Worked Problems in Nanobody Design: Binding a Zinc Finger CGNR Domain-Containing Protein

The surface to be covered joins three kinds of terrain. A helical face carries acidic residues, Glu82, Asp83 and Glu93, beside the basic Arg78. A strand region offers nonpolar Val22, Val29 and Ile154, with Ile161 close by in a loop. The loop from Cys155 to Ile161 presents exposed backbone and two more acids, Asp158 and Asp159. The target is the zinc finger CGNR domain-containing protein from Paenibacillaceae, perhaps only one domain of it.

Target sequence: MDKSPSRNVLGGALWINLANTVRMREHRVTDMLEEPGYLDEWLHDNELHGLNNTAGAASAARRQDLLPELLRLRGVCRLVLEDLDHGGALSDEAFAAMEAEASRLDVALRAERDAQGLPHLITYGQTAVQGVLYPIVRSLFETLASVSSDRIRICEHDDCILHFVDTSKSGKRRWCSMDTCGNRHKAAEFYAKKKQRGH

The binder is a nanobody, a single antibody domain that reaches its target mainly through three loops, CDR1 to CDR3. Residues are numbered sequentially along each chain shown, not by an antibody scheme.

Starting nanobody: QVQLVETGGGLVQPGGSLRLSCTASGFTGRFFLMTWYRQAPGKQRELVAVIVGSNGKTNYTDSVRGRFTISRDNTKNMVYLQMNSLKPEDTAVYYCNVDATSSWGQGTQVTVSS

Modelled complex:
Amino acid sequence: MDKSPSRNVLGGALWINLANTVRMREHRVTDMLEEPGYLDEWLHDNELHGLNNTAGAASAARRQDLLPELLRLRGVCRLVLEDLDHGGALSDEAFAAMEAEASRLDVALRAERDAQGLPHLITYGQTAVQGVLYPIVRSLFETLASVSSDRIRICEHDDCILHFVDTSKSGKRRWCSMDTCGNRHKAAEFYAKKKQRGH
Amino acid sequence: QVQLVETGGGLVQPGGSLRLSCTASGFTGRFFLMTWYRQAPGKQRELVAVIVGSNGKTNYTDSVRGRFTISRDNTKNMVYLQMNSLKPEDTAVYYCNVDATSSWGQGTQVTVSS
């Protein structure tokens, strides 16, 4: 059947998708990165899995090396979201944290050919860990450079704590997903009106 | 490991008020999510309130909406729960949590009885 986009990718930027790994689940605030198997699911959904895409043993090694780095970077991402939520502007503390993350990156350039044989210059992390961190850190800087802070929002559904970037033409997106939180709001409005009219 | 200390509980009459405080230590960052849970005797721990980010988005379980207010001190790692119009059903041990940590404090007992 048709499926809604994974909740792992609703943020509209990798750094927000990382921040969203703490979420409401079954009436509890849950750190999804601590759930068994979730890291691999998150990497897959965000198209970050391809650098060392081998069976289970590689996944276990990836978790031991990568998870502490992702948790640290998530802390920076959430610090940025707090600044934007508070005053719409990046604090000196948040910028210093972003700069520290950028200074830890160890990346290089590589020429590759696509399926048509055309050359592409790509940036790659010199380790598997760096290959995951670099695109996330890049997305953080790119979003802040190109998107007005009033378009980085928290979902308006009462039971949701996800953030997202509103890239719509209208600039009036209210929910992390119409297919989930948006439809629940519309259903609640429909039943509220029906209840009033039904007596 | 994050260490959580809840304070402010006590014995009050129905209709009374209490203000709970939570101090978090053993963590060097700022917390993004702060929550209050409660556990009545013989029941599972239930979410009471959550506050997200410095702009103060909050949500409450239905039984406390309009009576309880969660807030945080943006300059400290502290979270508060103002409880007004207390009812006997609010009797429970109250726990705070930050960023969905698996660590819990001892909680603070709130007892509402005449």

At the start, the binder's Arg30 forms salt bridges with the target's Glu82, Asp83 and Glu93. Its Leu33 and Val52 cover nonpolar residues, its Lys57 and Asn59 hydrogen-bond to the Cys155 to Asp159 loop and Cys160, and its Asp99 pairs with Arg78.

Structures and outcomes alike are computed, not measured: each predicted change in binding reflects how a structure prediction model scores that variant's interface. Each step alters the incumbent, the best design so far, and a variant replaces it only by ranking higher.

1. Problem. Gly53 lies in CDR2 of the starting design. What does the substitution G53S do? Solution. G53S is expected to be a weaker binder, and the incumbent stays. Gly53 has no lasting contact with the target, and the model does not place Ser53 with confidence. The contacts therefore do not explain the loss.

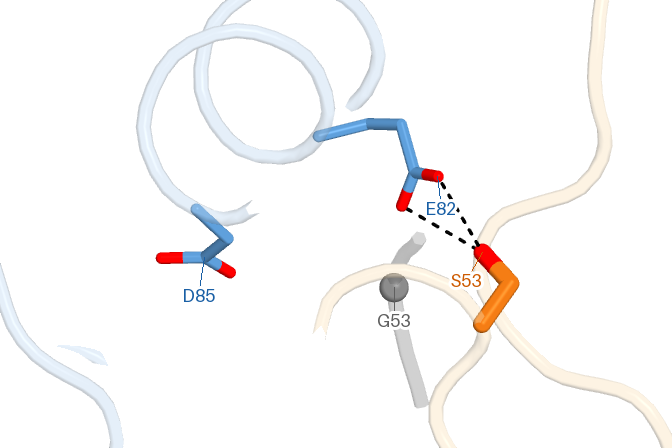
G53S, with the old side chain gray, the new one orange, and the target's Glu82 and Asp85 blue. Each close-up shows one of several predicted models, with close polar atoms joined by dashes; the discussion ignores those that don't recur across predictions.

2. Problem. Asn59, near the end of CDR2, is replaced by a longer, positively charged residue: N59K. How does the complex respond? Solution. N59K is predicted to stabilize the complex by a large margin and becomes the incumbent. Asn59 hydrogen-bonds to Asp158 and Asp159 of the target. Lys59 still packs against Asp158 but now hydrogen-bonds to the backbone of Cys155, His157 and Cys160, bonds that the binder's Lys57 gives up. The binder's Arg65 also gains a salt bridge with Asp158. Greater length and positive charge probably suit this partly acidic loop.

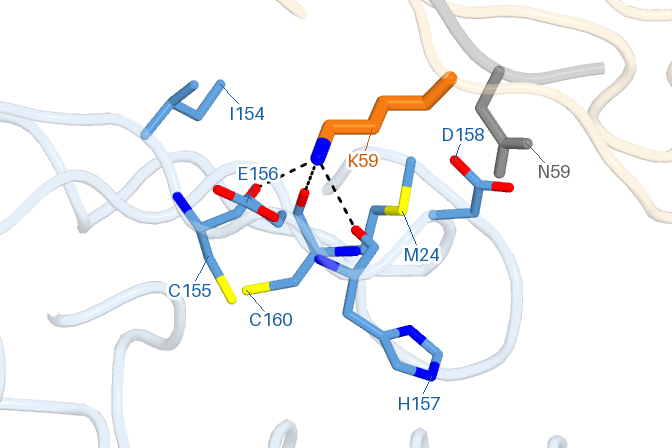
N59K, beside the target's Cys155, His157, Asp158 and Cys160.

3. Problem. Asn55 is a polar CDR2 residue. What follows from the nonpolar substitution N55M? Solution. N55M leaves predicted binding essentially unchanged, so the incumbent stays. Asn55 packs against the target's His86, and Met55 packs against Asp85 instead. Elsewhere, the binder's Val50 gains contact with Val29 while its Arg45 loses a backbone hydrogen bond to Arg28. One modest contact seems to have been traded for another.

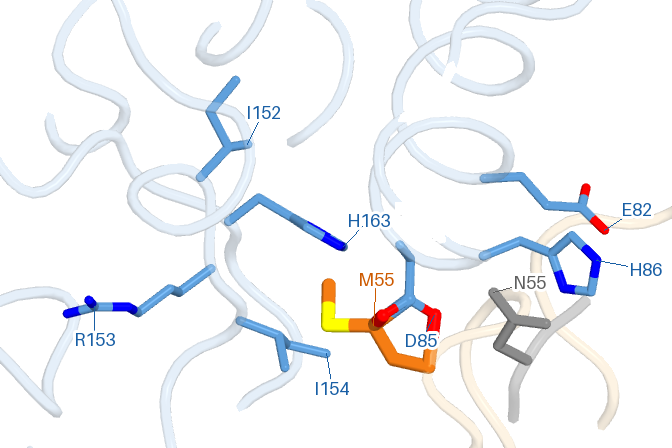
N55M, near the target's Asp85 and His86.

4. Problem. F32T+V50Q+S54A changes one CDR1 residue and two CDR2 residues together. What is the combined effect? Solution. The variant ranks far lower, and the incumbent stays. Phe32 had packed against the target's Arg78, Leu81, Glu82 and His163; Val50 had grazed Met24, Val29 and Ile161; Ser54 had packed against and hydrogen-bonded to Glu82. None of the three new residues is placed confidently. Losing the broad aromatic side chain at 32 may contribute, but the trio does not show which substitution costs most.

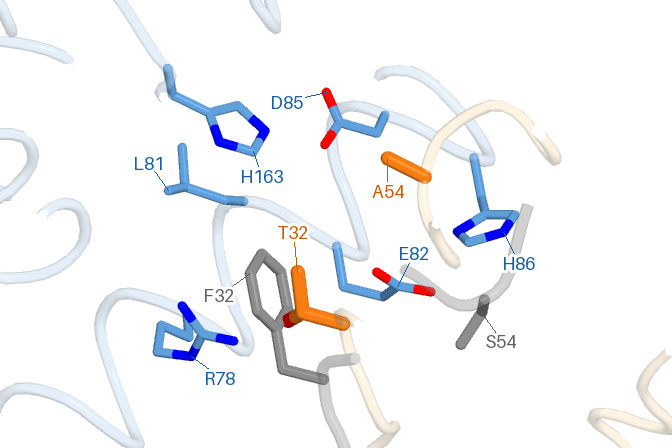
F32T and S54A, with the target's Arg78, Leu81, Glu82 and His163.

5. Problem. N55H+D99Y puts a ring in CDR2 and another in CDR3, where a negative charge had been. Does the pair help? Solution. The predicted effect is negative, and the incumbent stays. His55 keeps Asn55's contact with the target's His86 and adds Asp85. Tyr99 packs against Val22 and Arg78, but the salt bridge from Asp99 to Arg78 is gone. That lost charge pairing is a possible cause, though the two substitutions cannot be separated.

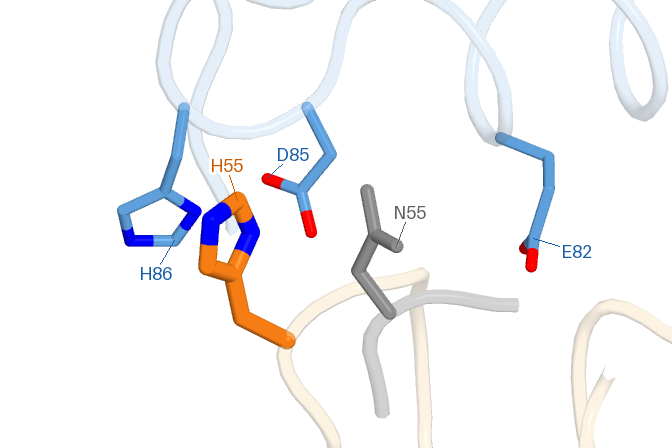
N55H, near the target's Glu82, Asp85 and His86.

6. Problem. Arg30 is a charged CDR1 residue. What happens when R30G removes its side chain? Solution. Predicted binding is weaker with R30G, and the incumbent stays. Arg30 forms salt bridges with the target's Glu82, Asp83 and Glu93, while Gly30 makes no lasting contact. As this is a single substitution, the likely reason is simple: a positive charge facing three acids has been lost.

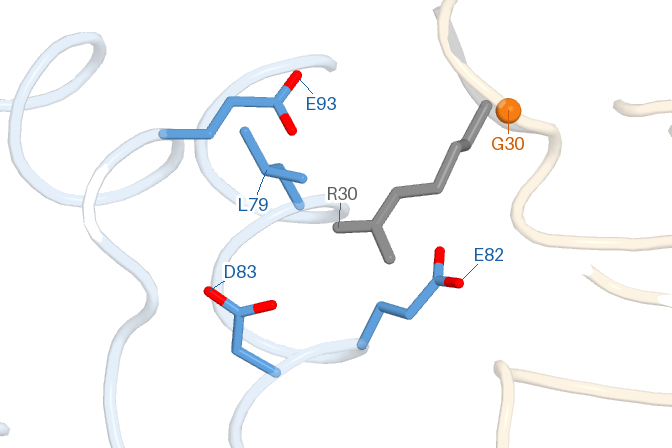
R30G, facing the target's Glu82, Asp83 and Glu93.

7. Problem. G53R+K59R places arginine at two CDR2 positions, one previously glycine and the other lysine. Does the change pay? Solution. It is predicted to destabilize the complex severely, and the incumbent stays. On paper there are gains: Arg53 forms a salt bridge with the target's Glu82, and Arg59 forms one with Asp159. Against them, the hydrogen bonds from Lys59 to the backbone of Cys155, His157 and Cys160 disappear, and the binder's Phe32 loses Leu81 and Glu82. The contacts do not fully account for so large a drop, nor do they divide it between the two positions.

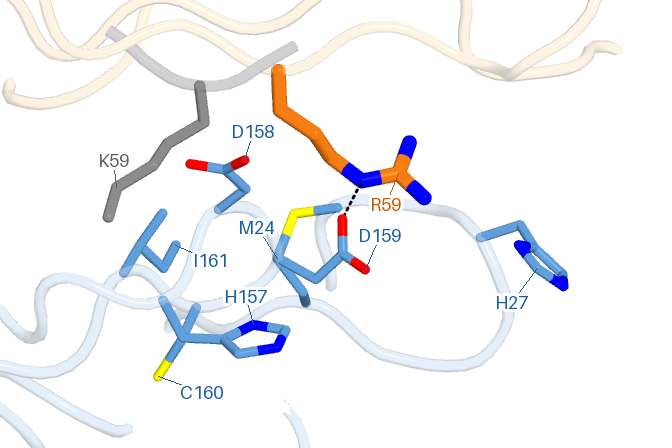
K59R, with the target's His157, Asp158, Asp159 and Cys160.

8. Problem. Ala100 is a small CDR3 residue. What does the polar substitution A100N change? Solution. A100N ranks level with the incumbent, which stays. Ala100 packs against the target's Val29; Asn100 packs against Val22 and hydrogen-bonds to Asp31 and Arg78. Meanwhile, the binder's Asp99 loses its salt bridge with Arg78, and its Arg30 loses the one with Glu82. New polar contacts may be offset by these lost charge pairs.

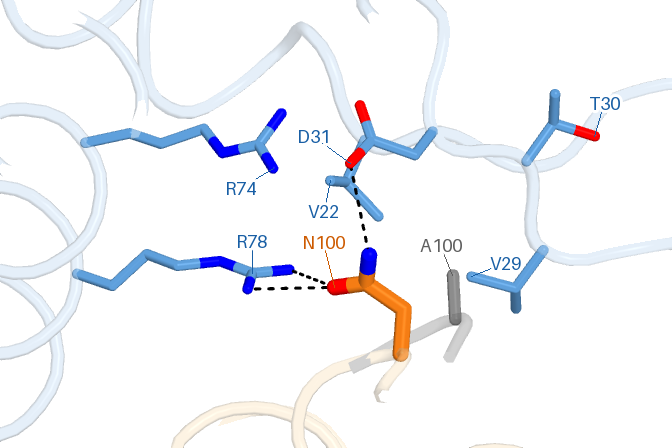
A100N, near the target's Val22, Val29, Asp31 and Arg78.

9. Problem. F32M+V52L+T58S alters one CDR1 residue and two in CDR2, keeping the first two nonpolar. How does it fare? Solution. The trio is expected to be a weaker binder, and the incumbent stays. Met32 keeps contact with the target's Arg78 and Glu82 but loses Phe32's contacts with Leu81 and His163. Leu52 packs against Ile154 and Ile161 just as Val52 did, and Ser58 loses only a marginal touch on Asp158. The narrower contact at 32 is the clearest change, though not a proven cause.

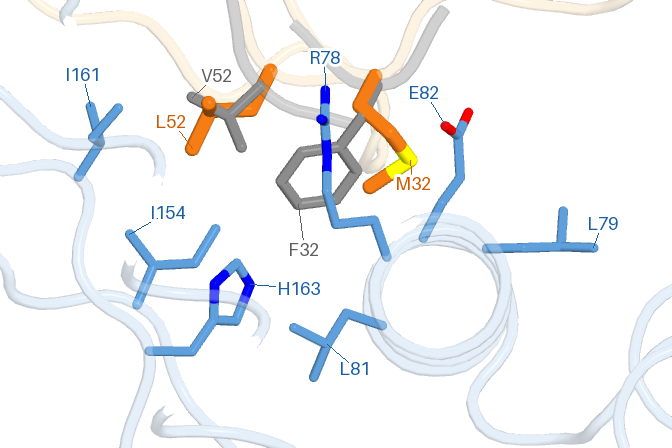
F32M and V52L, with the target's Arg78, Leu81, Ile154, Ile161 and His163.

10. Problem. F31I+N55G+K59N changes CDR1 once and CDR2 twice, returning position 59 to its original residue. What is the net effect? Solution. There is no appreciable predicted change, and the incumbent stays. Ile31 and Gly55 only graze the target, at Glu82 and His86. Asn59 bonds to the backbone of Asp158, losing Lys59's bonds to Cys155, His157 and Cys160, though the binder's Lys57 recovers the one to Cys155. Either the companions compensate for losing Lys59, or its value depends on its surroundings.

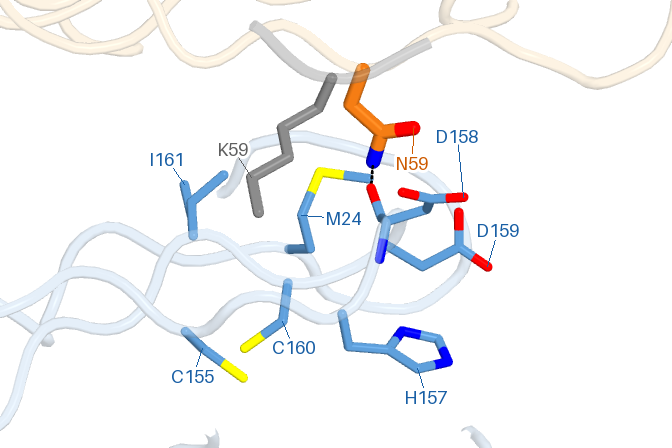
K59N, near the target's Cys155, His157, Asp158 and Cys160.

11. Problem. F31P+L33I+N55G makes two changes in CDR1 and one in CDR2. Where does the variant rank? Solution. It ranks higher, and all three substitutions join the incumbent. Pro31, like Phe31, has no lasting contact. Ile33 keeps Leu33's packing on the target's Val22 and Ile161 and adds Val29. Gly55 gives up His86 but makes a hydrogen bond to Asp85 through its own backbone. The binder's Arg30 loses its salt bridge with Glu82. Better nonpolar coverage by Ile33 may help, but credit belongs to the trio.

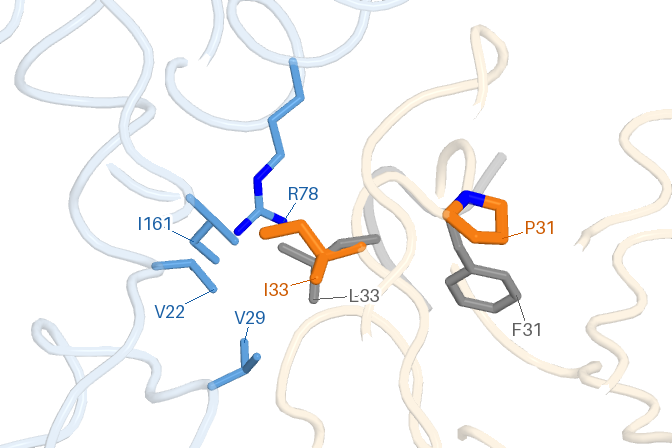
F31P and L33I, near the target's Val22, Val29 and Ile161.

12. Problem. Thr35 sits at the end of CDR1. Does the more nonpolar T35I improve on it? Solution. T35I is predicted to bind about as well as the incumbent, which stays. Both residues pack against the target's Val29. The binder's Ile33 loses Val29 and Ile161, and its Asp99 loses the salt bridge with Arg78, yet the ranking hardly moves. The contacts do not explain why these losses cost so little.

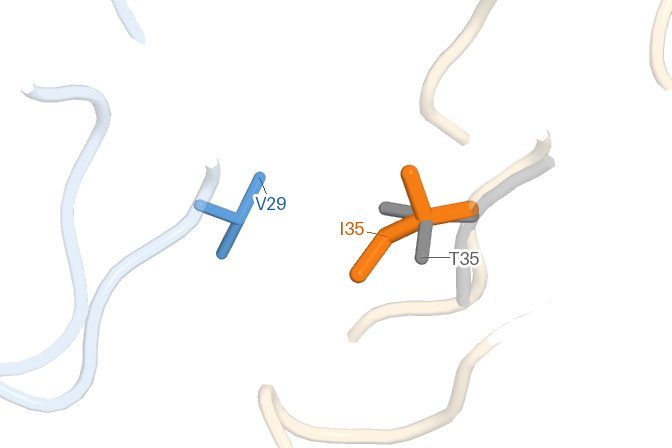
T35I, beside the target's Val29.

13. Problem. T35F+V50I+A100N enlarges three residues, in CDR1, CDR2 and CDR3. Can the interface accommodate them? Solution. Predicted binding is much weaker, and the incumbent stays. Thr35, Val50 and Ala100 had all packed against the target's Val29, with Ala100 also touching Thr30 and Asp31. None of the replacements is placed confidently. Since A100N alone was neutral in an earlier incumbent, suspicion falls on the added bulk at 35 or 50, but the trio cannot settle it.

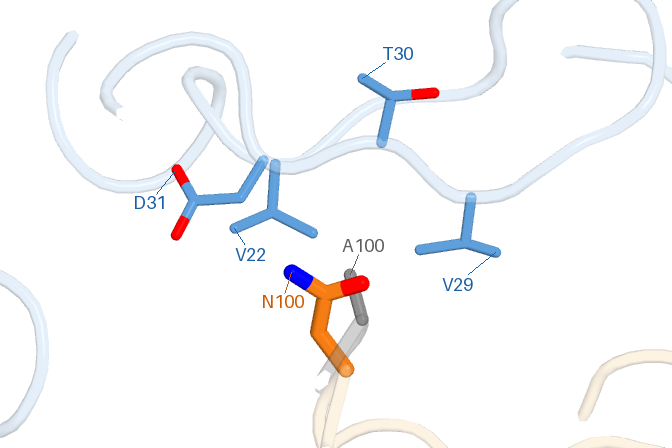
A100N, with the target's Val22, Val29, Thr30 and Asp31.

14. Problem. G29Y+G53A gives side chains to two glycines, one in CDR1 and one in CDR2. What do they contribute? Solution. The predicted effect is positive, and both substitutions join the incumbent. Gly29 had no lasting contact, whereas Tyr29 packs against the target's Gly75, Val76 and Leu79. Ala53 packs against Glu82, which Gly53 only grazed. The binder's Arg30 regains its salt bridge with Glu82, while its Ser54 exchanges hydrogen bonds to Glu82 for one to His163. The large aromatic side chain at 29 plausibly helps by covering new surface, but the pair was not separated.

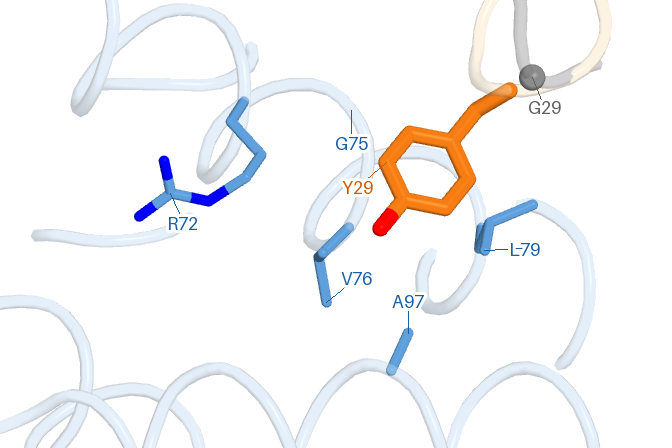
G29Y, over the target's Gly75, Val76 and Leu79.

15. Problem. A53Y+G55S+G56R builds up three neighboring CDR2 positions. Is more side chain better here? Solution. The variant ranks lower, and the incumbent stays. Tyr53 still packs against the target's Glu82 and adds a hydrogen bond to it. Ser55 keeps the backbone hydrogen bond to Asp85, and Arg56 grazes Asp85 much as Gly56 did. However, the binder's own Arg72 loses its salt bridge with Glu82. That loss may matter, but the contacts give no full explanation.

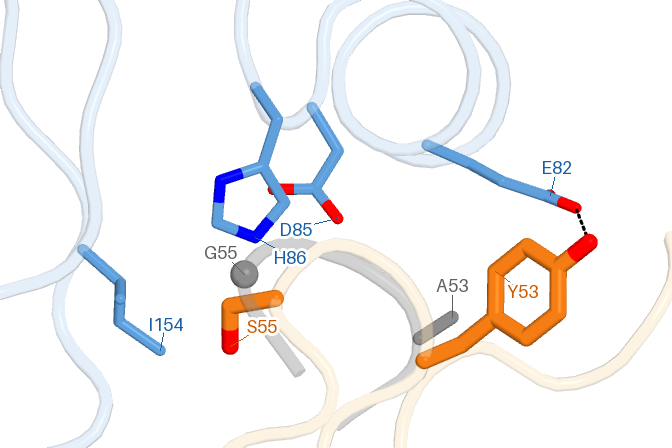
A53Y and G55S, near the target's Glu82 and Asp85.

16. Problem. I33Y+K57W brings an aromatic residue into CDR1 and another into CDR2, the latter replacing a charged lysine. What results? Solution. The pair is predicted to destabilize the complex strongly, and the incumbent stays. Tyr33 loses the target's Val29 but hydrogen-bonds to the backbone of Ile161. Trp57 packs against Ile154 and Ile161, while Lys57's hydrogen bonds to the backbone of Cys155, His157 and Cys160 vanish. A largely nonpolar ring is probably a poor substitute for that polar network, though Tyr33 may share the blame.

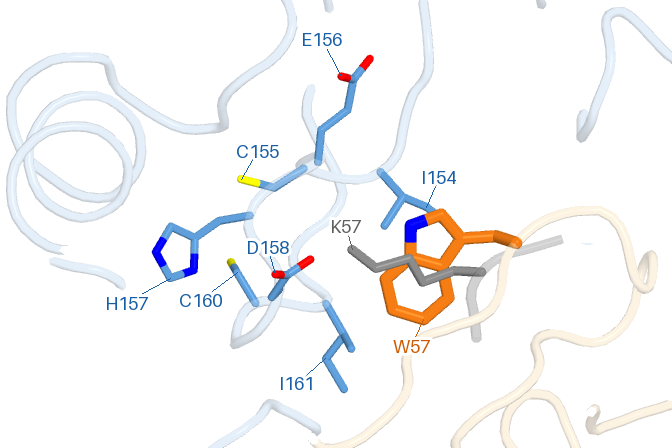
K57W, near the target's Ile154, Cys155, His157, Cys160 and Ile161.

17. Problem. I33F tests an aromatic residue at position 33 of CDR1 on its own. Does it match isoleucine? Solution. I33F is expected to be a weaker binder, and the incumbent stays. Phe33 still packs against the target's Val22 and Ile161 but exchanges Val29 for Arg78. Nearby, the binder's Lys57 loses its bond to the backbone of Cys160, and its Lys59 loses contact with Met24. The larger ring seems to fit this site less well.

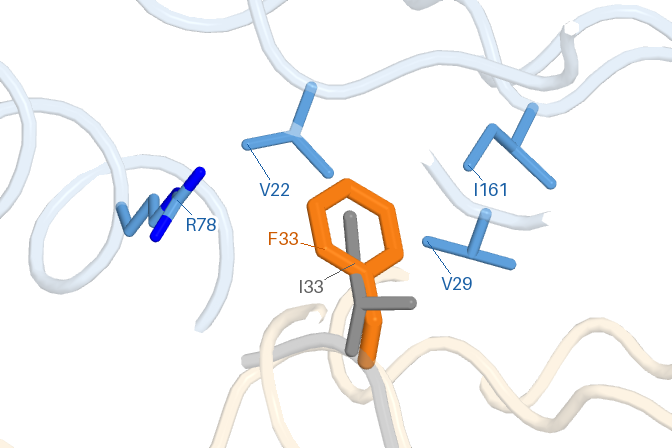
I33F, with the target's Val22, Val29, Arg78 and Ile161.

18. Problem. S54A+K59N+A100G trims two CDR2 residues and one in CDR3. How much is lost? Solution. Predicted binding is about the same, and the incumbent stays. Ala54 merely grazes the target where Ser54 hydrogen-bonded to the backbone of Leu81 and to His163. Asn59 replaces Lys59's salt bridge with Asp159 by hydrogen bonds to Asp158 and Asp159. Gly100 bonds to Asp31 backbone to backbone, and the binder's Ser102 gains hydrogen bonds to Glu34. These gains may offset the losses.

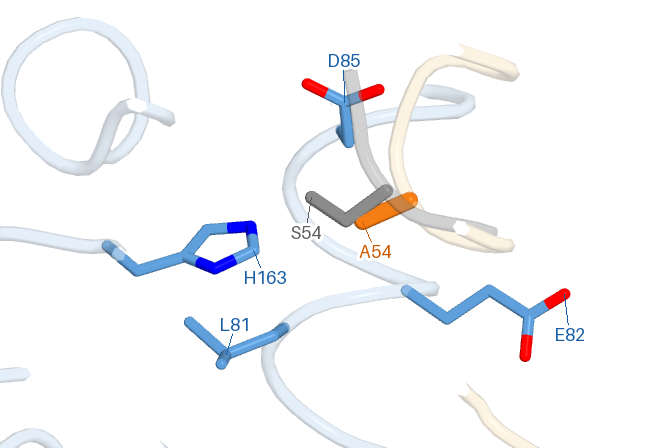
S54A, near the target's Leu81, Glu82, Asp85 and His163.

The overall best is therefore the incumbent set at step 14, carrying G29Y, F31P, L33I, G53A, N55G and N59K. It ranks far higher than the starting design, and its interface is predicted with confidence.

Final nanobody: QVQLVETGGGLVQPGGSLRLSCTASGFTYRPFIMTWYRQAPGKQRELVAVIVASGGKTKYTDSVRGRFTISRDNTKNMVYLQMNSLKPEDTAVYYCNVDATSSWGQGTQVTVSS

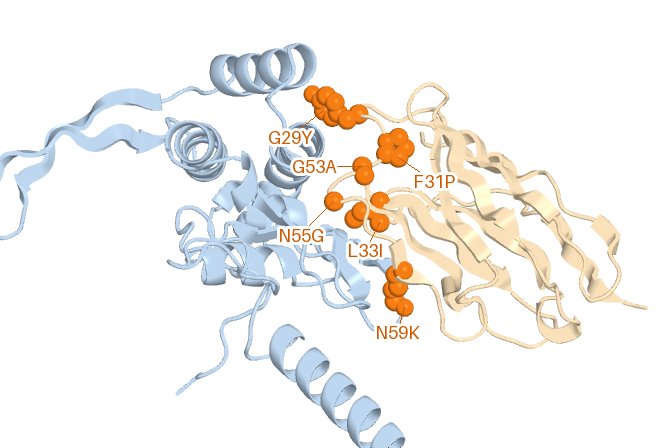
The whole final complex, with the target pale blue, the binder pale orange, and the side chains that differ from the start shown as orange spheres.

What does this target want from a binder? The predictions favor a positive charge at position 30, facing Glu82 and Glu93; removing it alone weakens predicted binding. At 33 they favor a compact, branched nonpolar residue against Val22, Val29 and Ile161, since phenylalanine alone does worse. Position 32 appears to want a broad aromatic residue, and 57 a lysine that can reach the loop backbone, but the evidence for both comes from combined substitutions. Tyrosine at 29 offers useful nonpolar contact, again with its share of the gain unproven.

Lysine at 59 brings a large predicted gain when first introduced, yet asparagine returns twice, in company, without a clear loss. Its advantage may depend on context. Position 53 looks sensitive: serine alone does worse, larger residues fare badly in combinations, and alanine appears only in a favorable pair. Positions 35 and 100 tolerate isoleucine and asparagine respectively when each is changed alone, and 55 tolerates methionine.

The predictions advise against giving up the charge at 30 or placing a large ring at 33. They also urge caution about bulk at 35, 50 and 53. Finally, a new salt bridge or hydrogen bond is not enough by itself: several variants gain one and still rank lower.